The starting design is a 125-residue nanobody against a CAP domain-containing protein from Mycobacteriales.

Target: MSAIDGNVATIRGEQNITAQAATTEIPPQANALERLTNEQREAHDLPALATNELLRQSACHKAADMVKHDYFAHVAPDGTEPWHYFREAGYTYQHAGENLARNFTDDAAVVQAWMDSPTHRDNVLGDFEEQGTCSVEGVTVQHLGVRG

Starting nanobody: EVQLVESGGGLVQPGGSLRLSCAASGVTFSDAFMGWFRQAPGKGREFVATHYRFRNSWRTNYADSVKGRFTISRDNAGNSVYLQMNSLRAEDTAVYYCLFEDSGGAGSARANGYWGQGTQVTVSS

Predicted complex (target, then binder):
Amino acid sequence: MSAIDGNVATIRGEQNITAQAATTEIPPQANALERLTNEQREAHDLPALATNELLRQSACHKAADMVKHDYFAHVAPDGTEPWHYFREAGYTYQHAGENLARNFTDDAAVVQAWMDSPTHRDNVLGDFEEQGTCSVEGVTVQHLGVRG
Amino acid sequence: EVQLVESGGGLVQPGGSLRLSCAASGVTFSDAFMGWFRQAPGKGREFVATHYRFRNSWRTNYADSVKGRFTISRDNAGNSVYLQMNSLRAEDTAVYYCLFEDSGGAGSARANGYWGQGTQVTVSS
């Protein structure tokens, strides 16, 4: 069984501190989901999203939470919204988005399913600058952002 | 088109009760994740209650501030979720929003999070 879910929120002025990346400038290498996302963006004449390690950490924590508590939704059972994981990871955002997927057999199928769903496609093709993805035990999370 | 409509808010005295309803349309109710949030003027949105599936059982969770006073429930036949609010206090004054997320039962690949327009609850003597 495969399922996807997406949500977009705009939250302004949340935090003023970004990750301490200024002294070490080794860009993260894109994983397959991130590269496939950027292939879709290129096909629609949009700029590629830069991979961001804080967004990957945020995505991993969300995926792990869904596995641990056996739910699949943007809002956790205790009311925690996805944007909490951005803040927890230290990603200060002007805009943020989240796409979810589970039980897909490969990364190309995930991205295609998101593109076939209008709200998920809106996130994939959204006015974001950075992304990070993570999969834990068959649950996949894409976090999208614009730094604030 | 998915729509959520909250209703049942109003003005009530402290200690009183209200029952909020949230009707979903444009979706088929199944084992969707549902919840209630609230927002007082000048404050951020605050979690109130969730109703969700965990290891094949239905579960609920509540914010500490409402435990024992509020009860969330659902009606699969009517695509609705409810919030029974008893022993209301002034600090419960807020706009209440429902949340509906189809959490991807068998065969579902297109679950989305949806918020309603809100219903005002005012607790005042």

Numbering runs sequentially along each chain, not by an antibody scheme. Every structure and effect on binding here comes from computation, with no experiment behind it.

The nanobody sits across the target loop from Phe72 to Glu81. Its framework residues Phe37 and Phe47 cover the Gly79 end, and its Arg45 forms a salt bridge with target Glu81. CDR1 Phe33 lies over the middle of the loop, CDR2 meets target Asp70 and Pro77, and CDR3 runs from the loop out to target Arg102, Ser117 and Thr119. Each mutant is compared with the reference, the best design so far, and all edits are in the nanobody.

## Positions 55, 110 and 111

With Arg55Lys + Arg110Tyr + Ala111Lys, predicted affinity falls. In the reference, the backbone of CDR2 Arg55 hydrogen-bonds to target Asp70, while in CDR3 Arg110 rests on target Ser117 and Ala111 grazes Ile4 and His120. The mutant has no reliable pose. A long, charged lysine may fit poorly in place of alanine, but the edits cannot be separated.

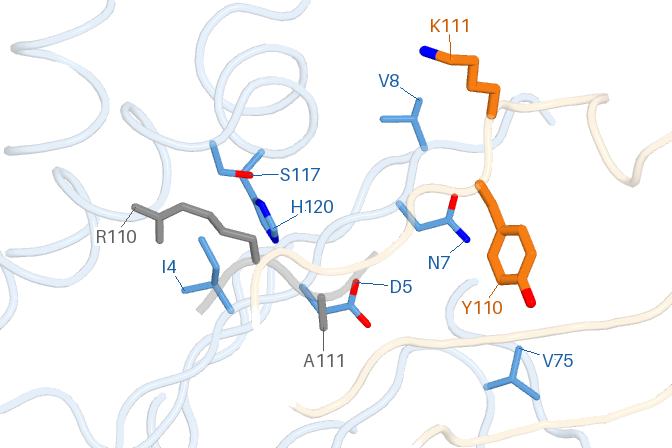
Arg110Tyr and Ala111Lys near target Ile4, Ser117 and His120, designs superposed, with old side chains gray, new ones orange and target residues blue. In every panel, a dashed line is a polar contact in that particular model; the discussion ignores those that don't recur across predictions.

## Positions 52, 99 and 106

Tyr52Gly + Leu99Val + Ala106Gly underperforms badly in silico. CDR2 Tyr52 normally lies against target Pro77 and CDR3 Leu99 against Val75, whereas Ala106 has no lasting contact. The mutant cannot be placed with confidence, plausibly because trimming those side chains removes nonpolar cover from the target loop.

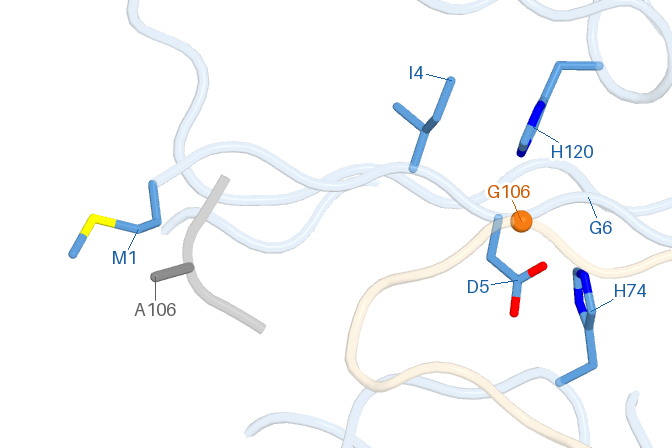
Ala106Gly near target Ile4, Asp5 and His74, designs superposed.

## Positions 54 and 104

Phe54Asp + Gly104Trp is expected to reduce affinity. CDR2 Phe54 packs against target His69 and Asp70, and the backbone of CDR3 Gly104 bonds to target Arg102. The mutant's pose is uncertain. Aspartate might be repelled by Asp70, or tryptophan might hinder a turn that glycine allows.

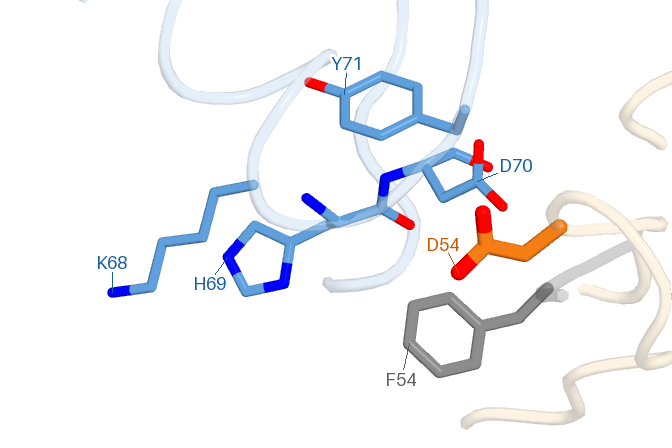
Phe54Asp beside target His69 and Asp70, designs superposed.

## Positions 33, 54 and 110

Predicted affinity rises sharply with Phe33Gly + Phe54Ser + Arg110Leu, which becomes the reference. Leu110 nestles against target Ala101, Ala113 and His120, a largely nonpolar patch that should suit it better than arginine. Ser54 replaces ring packing with a hydrogen bond to target Asp70.

Gly33 gives up the phenylalanine's contacts with target Ala73, Val75, Ala76 and Pro77. Nanobody Tyr52 seems to take over, gaining packing on Ala73 and Val75 and a bond to the Val75 backbone. No single edit can claim the gain.

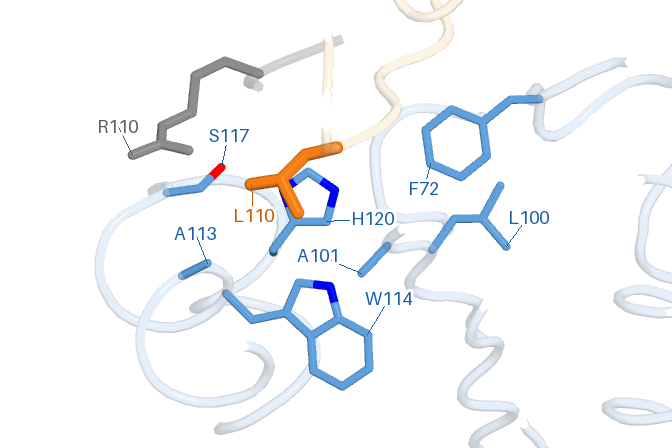
Arg110Leu among target Ala101, Ala113, Trp114 and His120, designs superposed.

## Position 108

Ser108Tyr is computed to be strongly unfavorable. The backbone of this CDR3 serine hydrogen-bonds to target Arg102, and with tyrosine no dependable pose emerges. A broad, rigid ring may be hard to accommodate here.

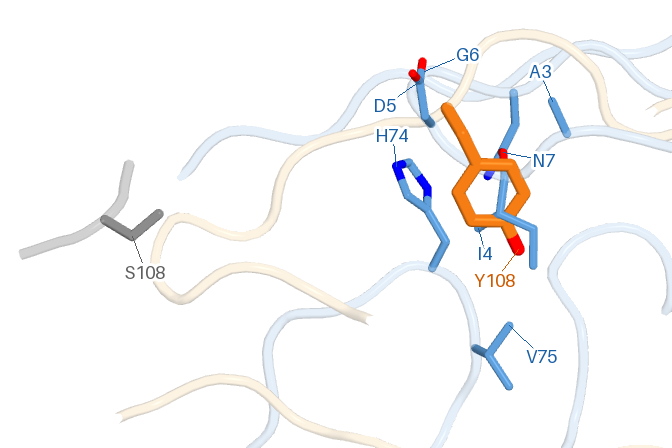
Ser108Tyr near target Ile4, Asp5 and His74, designs superposed.

## Position 103

Ser103Pro sends predicted affinity steeply down. CDR3 Ser103 packs on target Phe72, bonds to its backbone, and uses its own backbone to engage target Arg102. Proline has neither a hydroxyl nor an amide hydrogen and constrains the chain, which may explain why the mutant finds no convincing pose.

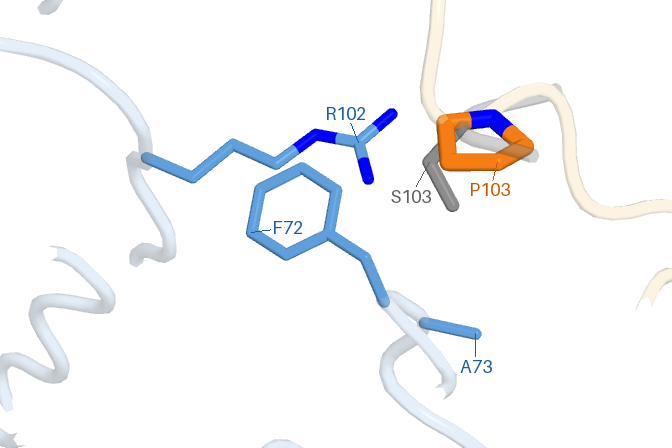
Ser103Pro beside target Phe72, Ala73 and Arg102, designs superposed.

## Position 101

Glu101Asp is expected to reduce affinity greatly. CDR3 Glu101 lies along target Ala73 and His74 and hydrogen-bonds to the backbone of His74 and Val75. The mutant's placement is unresolved. Aspartate keeps the charge but is one methylene shorter, so reach is probably what matters.

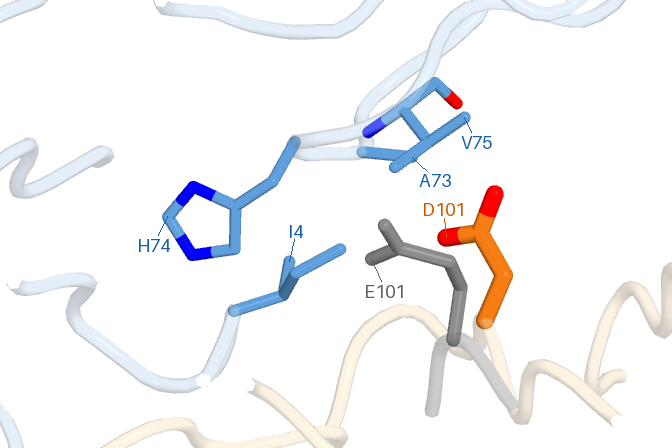
Glu101Asp beside target Ala73, His74 and Val75, designs superposed.

## Positions 108 and 111

In silico, Ser108Pro + Ala111Phe underperforms by a wide margin. Ala111 now tucks against target Phe72 and Leu100, its backbone bonded to His74 and His120, while the Ser108 backbone holds target Arg102. The mutant yields no trustworthy pose. Phenylalanine could overfill the alanine's niche, or proline could distort CDR3.

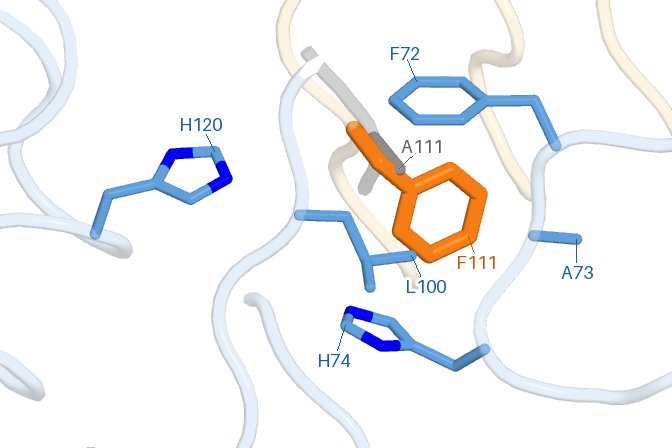
Ala111Phe among target Phe72, His74, Leu100 and His120.

## Position 52

Predicted affinity falls a long way with Tyr52Leu. Tyrosine spans target Ala73, Val75, Ala76 and Pro77 and bonds to the Val75 backbone, but leucine keeps only Pro77. Nanobody Thr50 also loses its packing on Pro77, and a new bond from Ser54 to the target Asp70 backbone does not compensate. The site appears to need tyrosine's broad ring and polar tip.

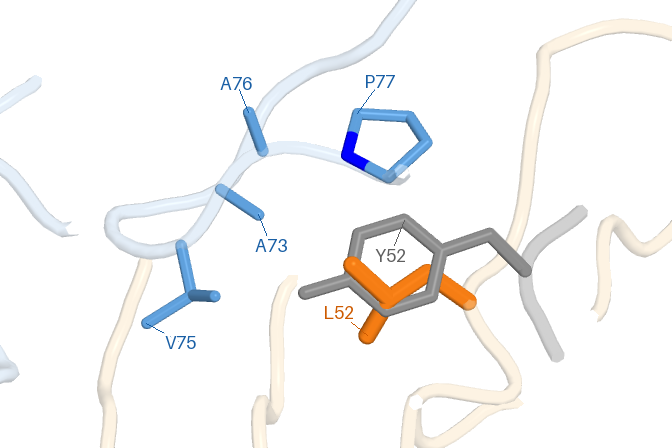
Tyr52Leu over target Ala73, Val75, Ala76 and Pro77.

## Positions 101 and 104

The pair Glu101Tyr + Gly104Tyr is computed to be highly unfavorable and leaves the pose undetermined. Gly104 has no persistent contact in this reference, whereas Glu101 bonds to the target backbone at His74 and Val75. Losing that carboxylate is the likelier cause, given Glu101Asp, though bulk at 104 may contribute.

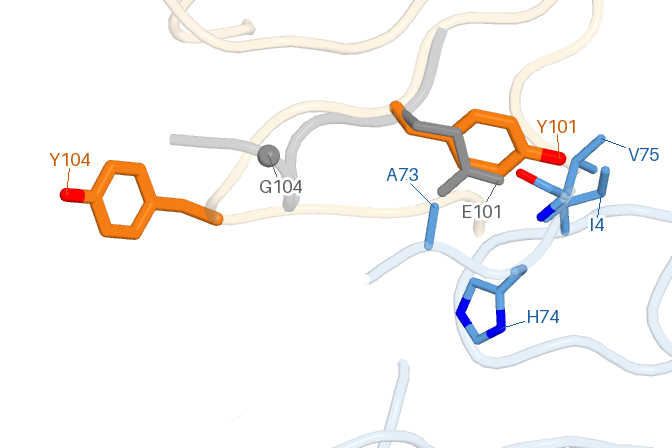
Glu101Tyr and Gly104Tyr near target Ala73, His74 and Val75, designs superposed.

## Position 103 again

Ser103Ile markedly underperforms in silico. Isoleucine packs on target Phe72 and Ala73, but the serine's hydrogen bonds to Phe72 and Arg102 are gone and the nanobody sits differently. Together with proline, this suggests the position needs a small hydrogen-bonding residue more than nonpolar surface.

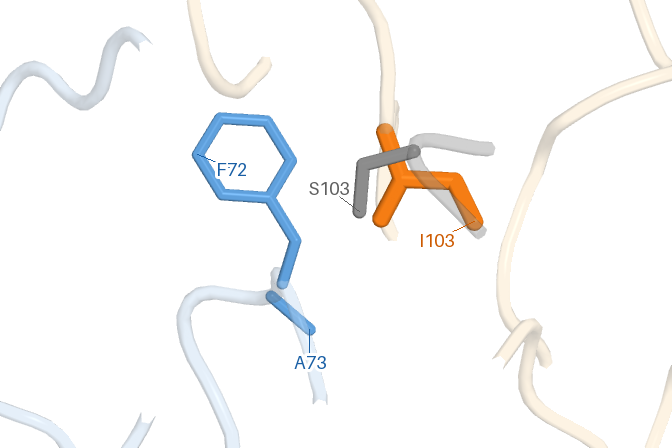
Ser103Ile beside target Phe72 and Ala73.

## Positions 57 and 59

Ser57Gly + Arg59Asp is expected to enhance affinity, and both CDR2 edits are carried forward. Arg59 bonds to the backbone of target His69 and Asp70 and packs on Pro77, yet Asp59 makes no stable contact, nor does either residue at 57. Nanobody Ser54 also loses its bond to Asp70. The contacts do not explain the gain, but they suggest this edge of the interface is dispensable.

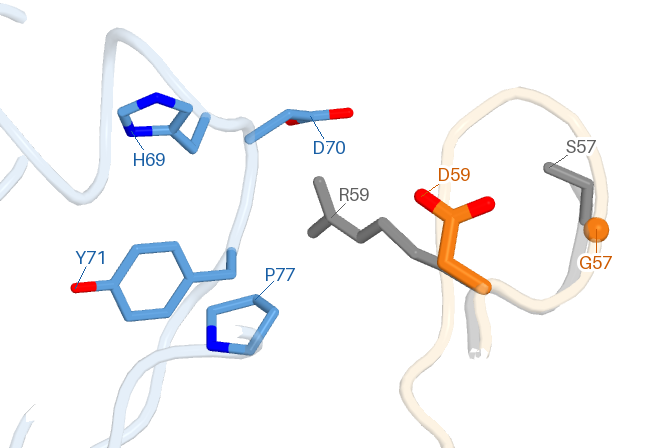
Arg59Asp and Ser57Gly near target His69, Asp70 and Pro77.

## Positions 110 and 112

With Leu110Arg + Asn112Tyr, predicted affinity falls heavily. In the reference, Leu110 sits against target Ala101, Ala113, Trp114 and His120, and its CDR3 neighbor Asn112 bonds to target Thr119. No credible pose remains. Returning a charge to the nonpolar patch is probably costly, although the asparagine's bond is put at risk too.

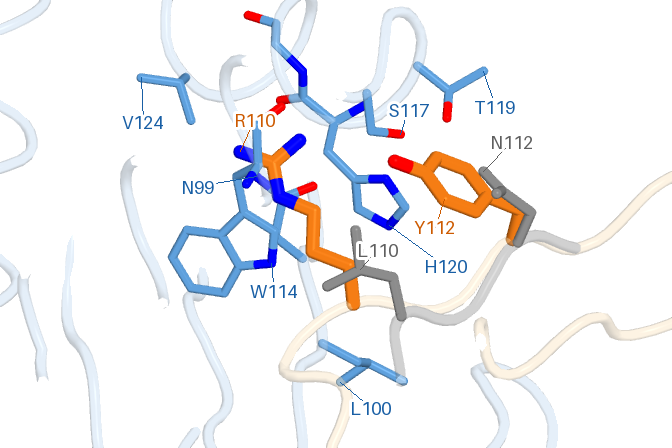
Leu110Arg and Asn112Tyr near target Trp114, Thr119 and His120, designs superposed.

## Position 108 again

Ser108Gln outperforms the reference in silico and replaces it. Serine by now only brushes target Arg102 and Asn103, whereas glutamine packs on Phe104. The nanobody backbone gains a bond from Ser103 to target Arg102 and loses one from Ala111 to target His74. A slender, flexible side chain may reach Phe104 where tyrosine, tried on an earlier reference, could not settle.

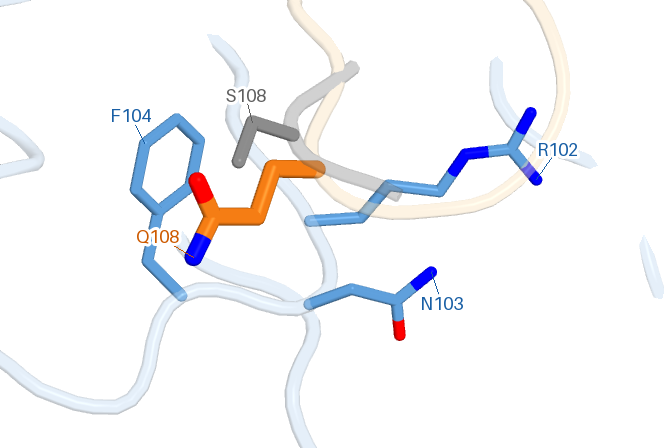
Ser108Gln beside target Arg102, Asn103 and Phe104.

## Position 99

Leu99Trp is computed to be very unfavorable. Both side chains pack on target Val75. The mutant even adds contacts, from nanobody Tyr52 to target Ala73, Ser103 to Phe72 and Ala111 to His74, so contacts do not account for the loss. The large indole may strain the packing around it.

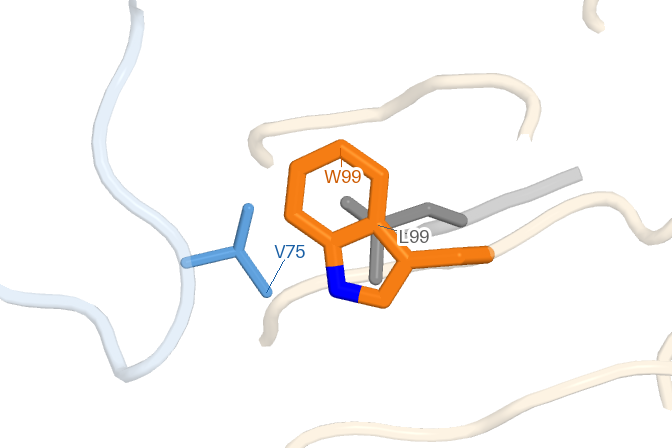
Leu99Trp against target Val75.

## What the target wants

The best design carries Phe33Gly + Phe54Ser + Ser57Gly + Arg59Asp + Ser108Gln + Arg110Leu. Its predicted affinity is far above that of the start, and its interface is modelled with confidence.

Final nanobody: EVQLVESGGGLVQPGGSLRLSCAASGVTFSDAGMGWFRQAPGKGREFVATHYRSRNGWDTNYADSVKGRFTISRDNAGNSVYLQMNSLRAEDTAVYYCLFEDSGGAGQALANGYWGQGTQVTVSS

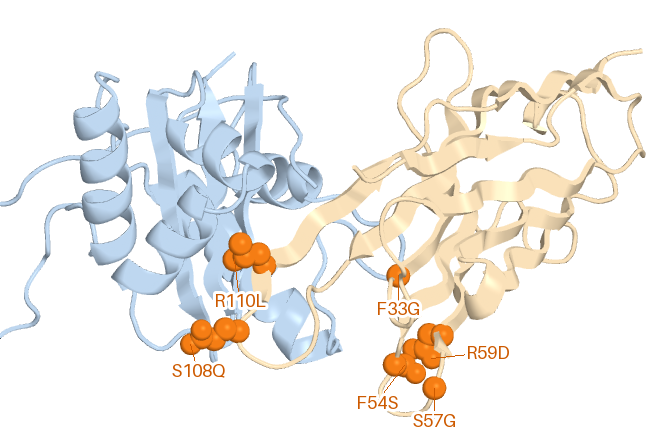
The final complex, with the target pale blue, the nanobody pale orange and side chains that differ from the start as orange spheres.

The predictions favor a binder that covers the target's Phe72 to Glu81 loop and bonds to its exposed backbone. That means full-length glutamate at nanobody position 101, tyrosine at 52 and a medium aliphatic residue such as leucine at 99. Nanobody Phe37, Arg45, Phe47, Thr50 and Asn61 hold the far end of that loop in both the starting and final designs, though none was edited.

On the neighboring target surface, the predictions favor leucine at 110 against Ala101, Phe104, Ala113, Trp114 and His120, and glutamine at 108 against Phe104. They also favor keeping small Ser103 and Ala111, the bond from Asn112 to target Thr119, and a CDR3 backbone free to bond with target Arg102 and Asn103.

They argue against shortening Glu101, replacing Tyr52, putting proline or isoleucine at 103, and placing large aromatics at 99 or 108. Bulk at 104 or 111 and charge at 110 also look unwise, though these were tested only in combination. Extra contacts alone do not ensure higher predicted affinity, and those around target Asp70 appear expendable.